Nanobody design against an archaeal HflX-type G domain-containing protein

Target, from a Candidatus Bathyarchaeota archaeon: MKLSSTLEETIYSDLILLVVDVSEPLNVIQRKLSVCLQTIERIGAAGIPIITALNKIDLLTEKEAYQKLESLKDATPKPVPISALYKTNFDALKNEILKILNNYVRAAITLPLNSETMSFISSLFKKTYIQTIKYANNEAHIILEAIPWFAEKVKNHVEKLDGEFEKL

Starting nanobody: QVQLVETGGGLVQAGGSLRLSCAASGNISGIRMMGWFRQAPGKQRELVAAIFDPGVILYADSVKGRFTISRDNTKGSVYLQMNSLKPEDTAVYYCAAVSEDEYGEFSMYWGRGTQVTVSS

In silico complex, binder last:
Amino acid sequence: MKLSSTLEETIYSDLILLVVDVSEPLNVIQRKLSVCLQTIERIGAAGIPIITALNKIDLLTEKEAYQKLESLKDATPKPVPISALYKTNFDALKNEILKILNNYVRAAITLPLNSETMSFISSLFKKTYIQTIKYANNEAHIILEAIPWFAEKVKNHVEKLDGEFEKL
Amino acid sequence: QVQLVETGGGLVQAGGSLRLSCAASGNISGIRMMGWFRQAPGKQRELVAAIFDPGVILYADSVKGRFTISRDNTKGSVYLQMNSLKPEDTAVYYCAAVSEDEYGEFSMYWGRGTQVTVSS
């Protein structure tokens, strides 16, 4: 699990925690978030769940905090206001993290082997946790783990490739 | 793009050995899988052995214990050591690679193939 006020390497993470200083002007916050989210997508990490910690809420008046939180609620995934200095709202942040970490799907996949399926399988080593893979009866047999939305994406692709997908 | 060139095929008696080599050129830093497929006359192309990043190796059941795949990432090369060859191993052997481009898209590339003939 990574924490960052700036973008760090995230390709092999189960969770991205974005930490944002909400004492900065709103336009600066929004621009930094846009750049970070674009970068995450470009490096192929768009499937990794993101929680956004809106830190330093203790430096804002109630009015300022409300206005900024309303403006940011649709600009970034799962925003959670916190104060790291006073440990404000850490239970909410911890609960969001635990919810994501406990919500993996385990699946069995069977695929015939050809150019398209070999490319797909190669990508799965990067984008999921492959627990086992075997080749038998001219098919690949894979057990993997992934977050639910990505497991559904995998299921749809497997079915397009004339494979079988079974949630375990 | 990746280009693949196989060498090492030929004629060998049953029980003999051959070593196939495949050299990749072009964008070899993006290669995520290298491997060998084979195609006998009148049959579909089938997997023989593959190495995936991060080092996971697959073998067809028919070659386990007899064939060994290895690779040299610095040269973009993959090798197939074939021991205890049988007449049913007779086929055209194709080198294959999967490469990831800068946008995260994966594509498969094939060599022209090299003939392996095992006489009884």

The site comprises a target helix carrying M118, I121, S122, F125 and K126, a strand carrying I133 and Y135, and loop residues L113 and S115. The nanobody's CDR2 gathers around target F125 and reaches the strand, CDR3 lies against the helix, and framework residues meet target L113, S115, M118 and Y135. Numbering is sequential along each chain and follows no antibody scheme.

All structures and outcomes here are predictions from a modeled interface, not measurements. Each candidate is made from and compared with the current lead, initially the starting nanobody.

1. P54E, in CDR2, comes out behind in the prediction. The proline rests against target F125, and the glutamate variant cannot be placed reliably on the target. A charge is probably a poor partner for that aromatic ring, and the loop may also miss proline's rigidity.

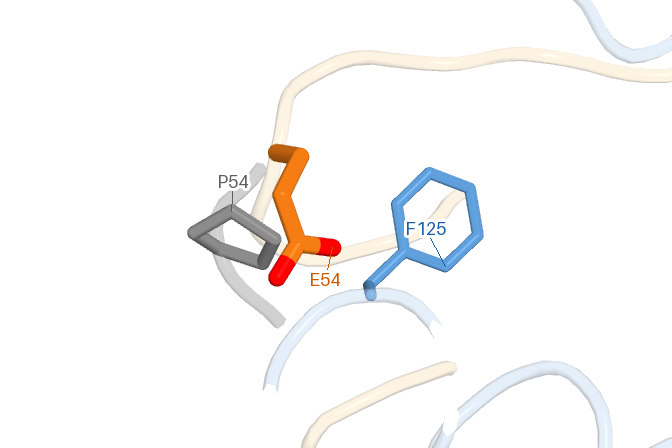
P54E beside target F125, with the old side chain in gray, the new one in orange and the target in blue. Each close-up shows one of several predicted models, with close polar atoms joined by dashes; a bond that most other predictions lack is treated as absent in the text.

2. F52W, also in CDR2, comes out ahead in the prediction and becomes the current lead. Tryptophan keeps phenylalanine's contacts with target M118, I121, S122 and F125, extends to I133 and forms a hydrogen bond with S122. The larger ring plausibly helps by spanning helix and strand while offering a polar NH group.

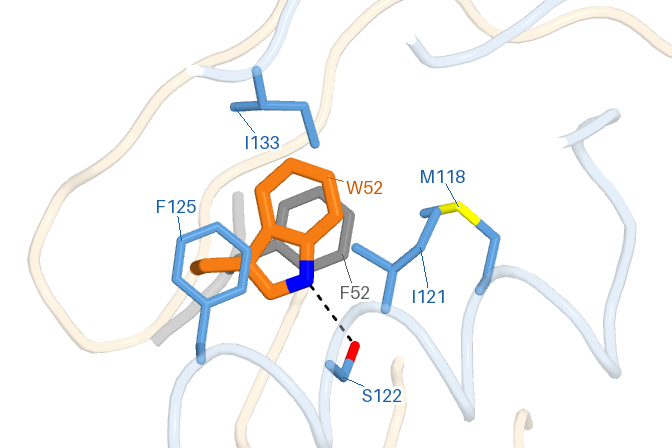
F52W among target M118, I121, S122, F125 and I133.

3. Y59R in CDR2 and M108F in CDR3 together leave the prediction about level, so neither is kept. Either residue at 59 only grazes target Y135. F108 retains the contacts with target S115 and M118 but lacks the backbone hydrogen bond to S119, and binder W110 loses its bond to target S115. These losses carry no evident net cost.

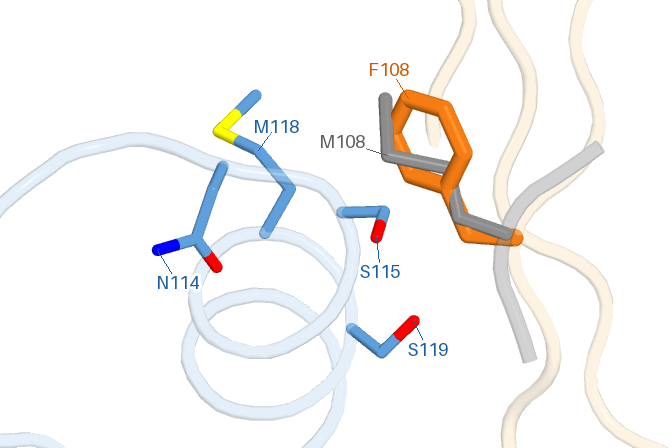
M108F with target N114, S115, M118 and S119.

4. With L58F in CDR2 and F106Y in CDR3, the candidate comes out far behind in the prediction. In the current lead, L58 lies across target I133, K134 and Y135, and F106 covers target S119, S122 and S123. The variant has no dependable pose. A bulkier ring could crowd the strand, or the added hydroxyl could disturb the helix contact, but this pair cannot separate the two.

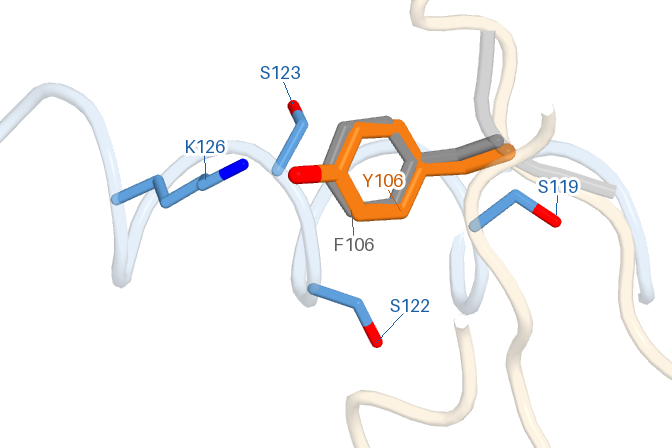
F106Y near target S119, S122, S123 and K126.

5. The CDR2 edits W52Y and L58Q fall far behind in the prediction. No convincing arrangement replaces the contacts of W52 with the target helix and L58 with the strand. Both edits bring polar groups to a largely hydrophobic surface, which may explain the loss, although neither can be blamed individually.

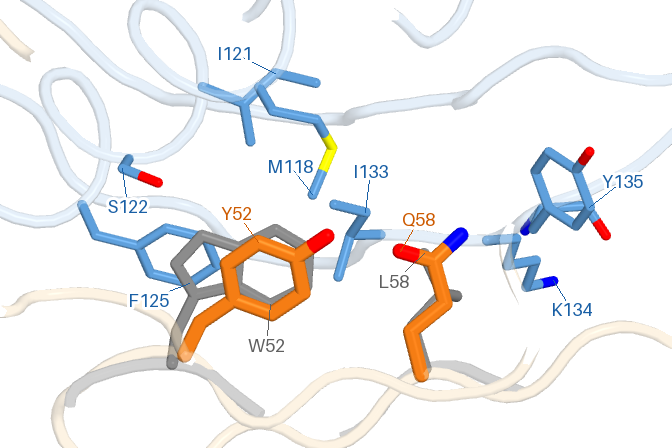
W52Y and L58Q laid onto the earlier design's pose, with target M118, I121, S122, F125, I133, K134 and Y135.

6. E105N and M108P, both in CDR3, come out ahead in the prediction and join W52 in the current lead. Position 105 has no consistent target contact before or after. Proline keeps only the contact with target S115, giving up methionine's packing against M118 and its backbone hydrogen bond to S119.

Elsewhere, binder F37 gains target L113, binder A96 gains target M118, and the F106 backbone bonds to target S119. Binder W52 leaves target M118, and binder R32 is no longer near the like charge of target K126. This suggests that the interface settles differently, perhaps because proline constrains CDR3, though the pair isolates neither edit.

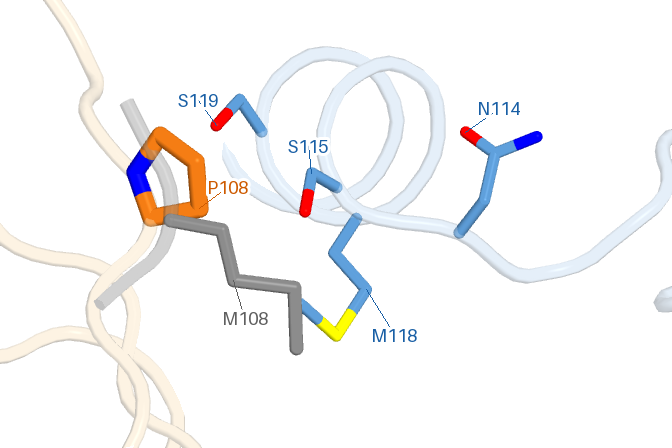
M108P with target N114, S115, M118 and S119.

7. Y59S in CDR2 with Y103L in CDR3 is roughly even in the prediction, and the current lead stands. S59 brushes target Y135 as the tyrosine does, L103 drops a marginal contact with target R42 and I43, and binder W52 loses target I133. Both tyrosines appear peripheral to the interface.

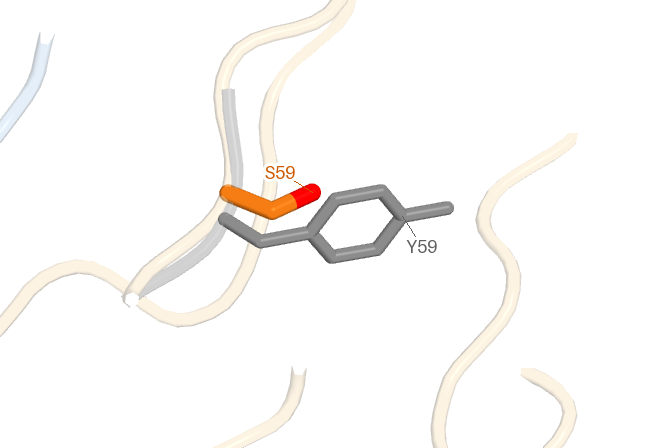
Y59S, with no target residue close enough to be drawn.

8. The CDR3 edit V98E puts the candidate far behind in the prediction. Valine fits against target M118, S119 and S122, whereas the glutamate variant has no trustworthy placement. The likely problem is burying a longer, charged side chain where none of those neighbors can balance its charge.

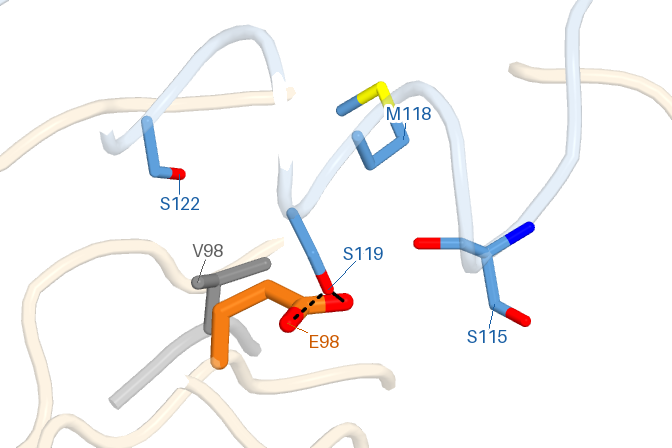
V98E facing target S115, M118, S119 and S122.

9. W52F and P108M, which restore two starting residues while keeping N105, come out behind in the prediction. Both positions regain target M118, but F52 lacks the contact with target I133 and the hydrogen bond to S122. The contacts that binder F37, A96 and F106 gain in candidate 6 disappear, and R32 is again near target K126. N105 alone thus seems unable to sustain that arrangement.

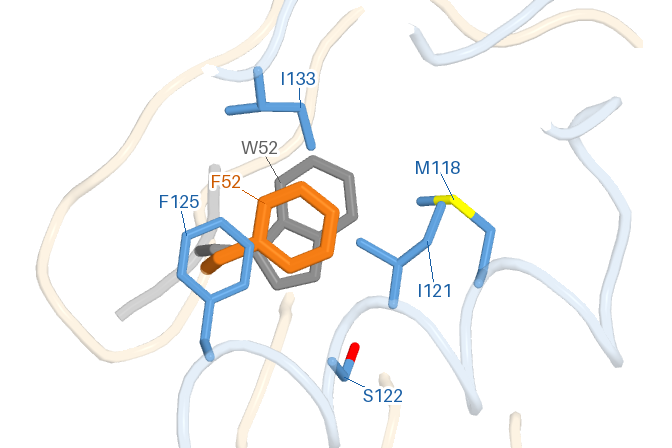
W52F among target M118, I121, S122, F125 and I133.

10. P108L comes out far behind in the prediction. Leucine touches target S115 just as proline does, so the local contact does not explain the result. Farther away, binder F37 loses target L113, binder A96 and V98 lose target M118 while W52 regains it, and R32 approaches target K126. Proline's value probably lies in shaping the loop and positioning other residues.

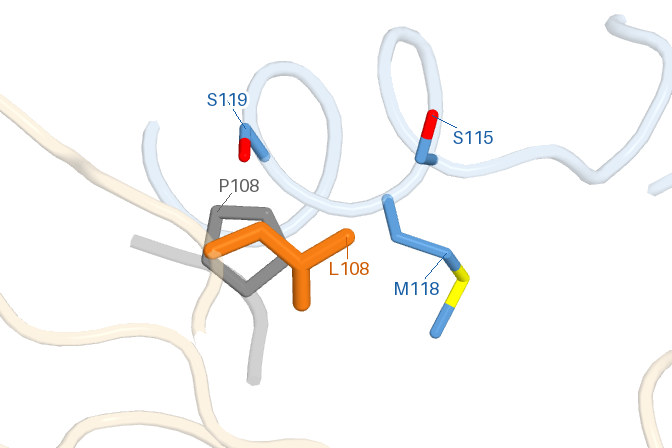
P108L beside target S115, M118 and S119.

11. F106Y alone makes little difference to the prediction and is not carried forward. Tyrosine covers the same target serines, S119, S122 and S123, although the backbone bond to S119 goes, as does the packing of binder E100 against target K126. The hydroxyl seems tolerated. That points to L58F as the likelier cause in candidate 4, with the caution that the current lead has since changed.

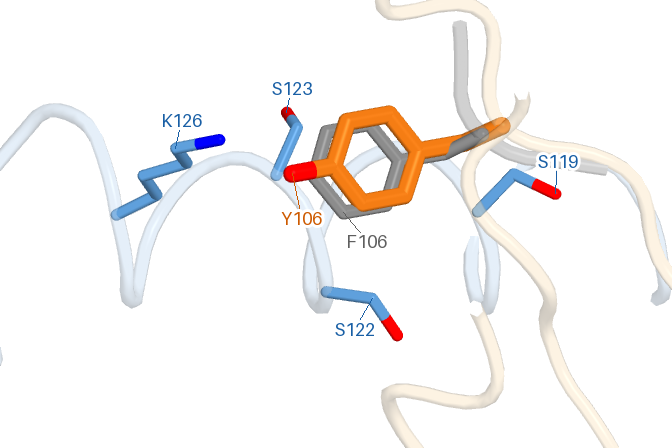
F106Y with target S119, S122, S123 and K126.

12. W52F, this time with P108 retained, comes out ahead in the prediction and becomes the current lead. Phenylalanine keeps target I121, S122 and F125 and gains L113, at the expense of I133 and the S122 hydrogen bond. Binder W110 takes over the packing against target S115 from P108. Binder A60 leaves target Y135, F106 loses its backbone bond, and R32 returns toward target K126.

These mixed changes do not fully explain the gain, but the preferred ring at 52 appears to depend on CDR3. This candidate also differs from candidate 9 only at 108, which supports proline over methionine there.

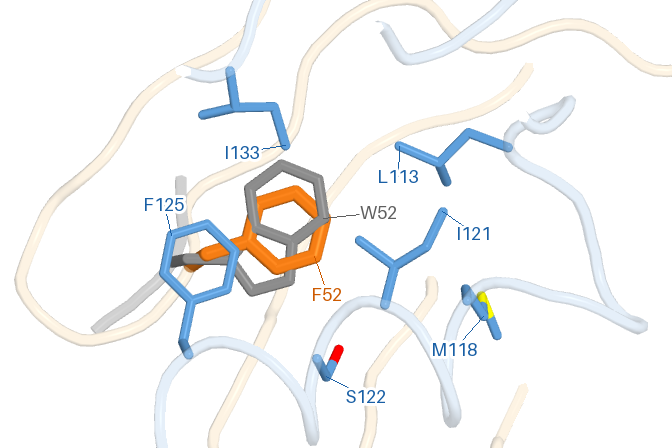
W52F among target L113, M118, I121, S122, F125 and I133.

13. L58A leaves the candidate far behind in the prediction. Leucine touches both I133 and Y135 on the target strand, while alanine reaches only Y135. With no other contact change evident, lost hydrophobic coverage of I133 is the likely cause.

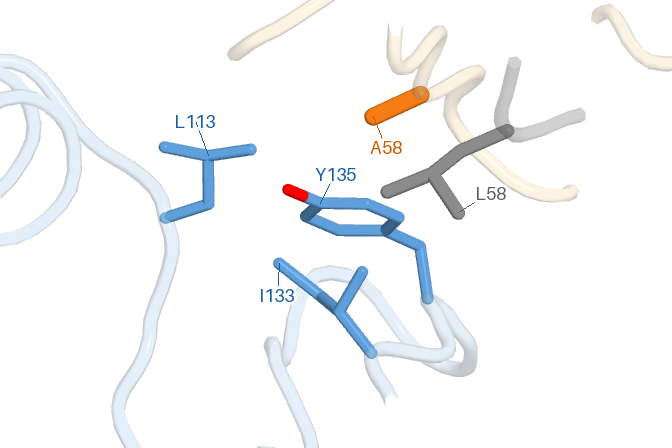
L58A near target L113, I133 and Y135.

14. The prediction places F52D far behind. Phenylalanine sits among target L113, I121, S122 and F125, and the aspartate variant finds no reliable pose. A short, charged side chain presumably cannot fill this mostly nonpolar patch, and it is costly to strip of water.

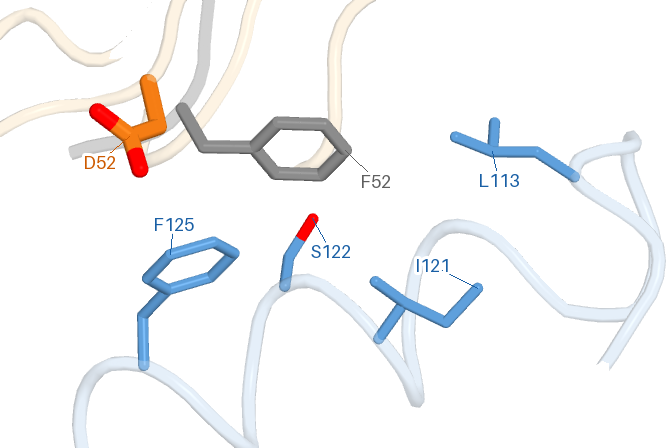
F52D laid onto the earlier design's pose, with target L113, I121, S122 and F125.

15. F106K comes out far behind in the prediction. In the current lead, the ring lies along target S119, S122, S123 and K126, but with lysine the placement of the nanobody is uncertain. The edit removes a flat packing surface and could bring a positive charge close to target K126, and either may contribute.

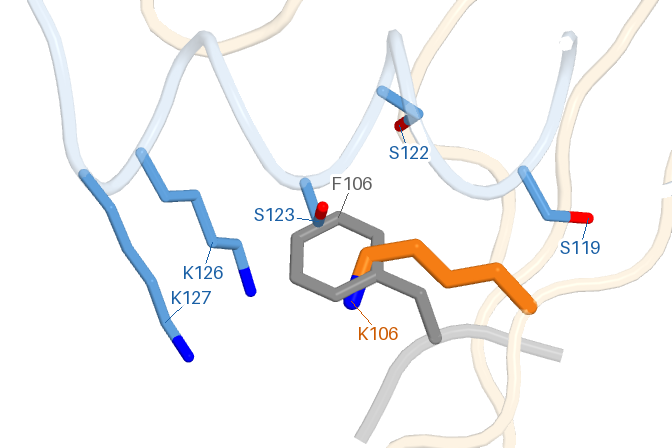
F106K beside target S119, S122, S123, K126 and K127.

16. M33Q, in CDR1, lands far behind in the prediction. Methionine only skims target M118 and S122, while glutamine makes fuller contact with M118. Binder A60 and P108 regain target Y135 and S115, respectively, but F52 loses target L113 and W110 loses target M118. Methionine may support the surrounding hydrophobic packing in a way that a polar amide cannot.

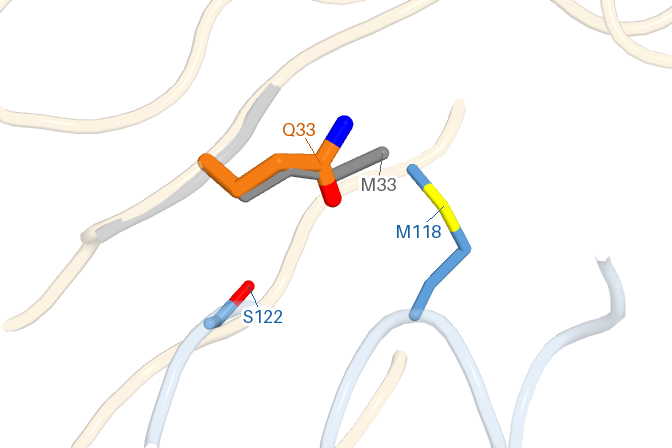
M33Q with target M118 and S122.

17. R32K in CDR1, combined with F106Y, finishes about level in the prediction, and the current lead is unchanged. K32 has no lasting target contact, so the close approach to target K126 is gone. Y106 keeps the three target serines but loses K126. Separating the like charges brings no visible benefit in this pairing.

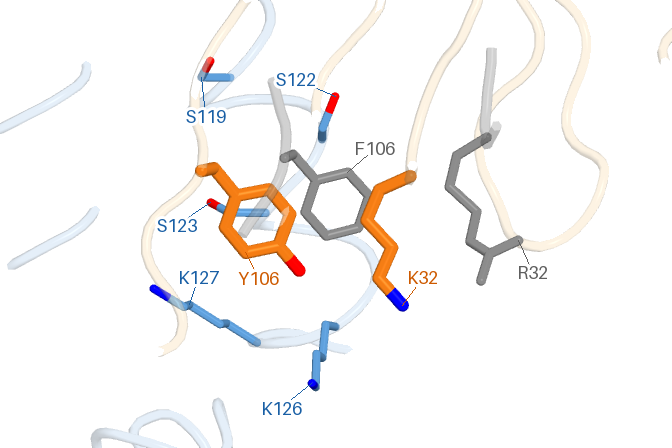
F106Y and R32K with target S119, S122, S123, K126 and K127.

18. F106L and S107T, neighbors in CDR3, come out behind in the prediction. Leucine keeps the three target serines and adds a backbone bond to S119 but loses K126, while position 107 stays at the fringe of target S119. Binder M33 gains target M118 and W110 bonds to target S115, yet F52 and V98 both lose target S122. Leucine may seat the helix less well than a flat ring, although S107T could share the responsibility.

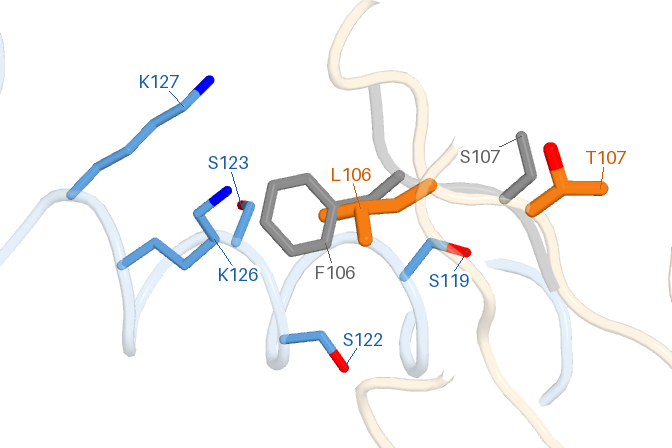
F106L and S107T with target S119, S122, S123, K126 and K127.

The best design overall is candidate 12. It differs from the start only by E105N and M108P, since position 52 returns to phenylalanine. It comes out far ahead of the starting nanobody in the prediction, with moderate confidence in its modeled interface.

Final nanobody: QVQLVETGGGLVQAGGSLRLSCAASGNISGIRMMGWFRQAPGKQRELVAAIFDPGVILYADSVKGRFTISRDNTKGSVYLQMNSLKPEDTAVYYCAAVSEDEYGNFSPYWGRGTQVTVSS

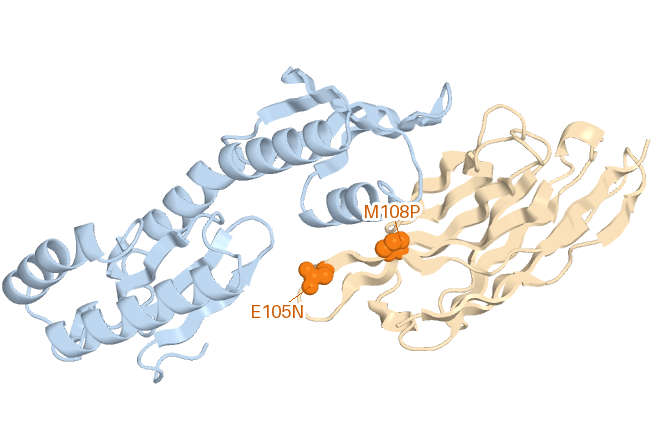
The final complex, with the target in pale blue, the binder in pale orange and the side chains that differ from the start as orange spheres.

The predictions favor a binder that covers the target's helix and adjoining strand with fitted, nonpolar side chains. Binder position 52 does best with an aromatic ring against target I121 and F125, with phenylalanine preferred to tryptophan once N105 and P108 are present. Leucine at 58 spans target I133 and Y135, proline at 54 meets target F125, and valine at 98 fits beside target M118. At 106, either phenylalanine or tyrosine suits the helix serines.

Proline at 108 and methionine at 33 are also favored despite little direct contact, probably because they position their neighbors. Binder positions 59 and 103 appear tolerant. The contribution of N105 is never isolated, and the salt bridge from binder E100 to target K126 persists but is untested.

The predictions argue against acidic residues at 52, 54 or 98, lysine at 106, glutamine at 33, leucine at 108 and a shortened side chain at 58. Extra hydrogen bonds are an unreliable guide here, and a side chain's merit is worth rechecking whenever another loop changes.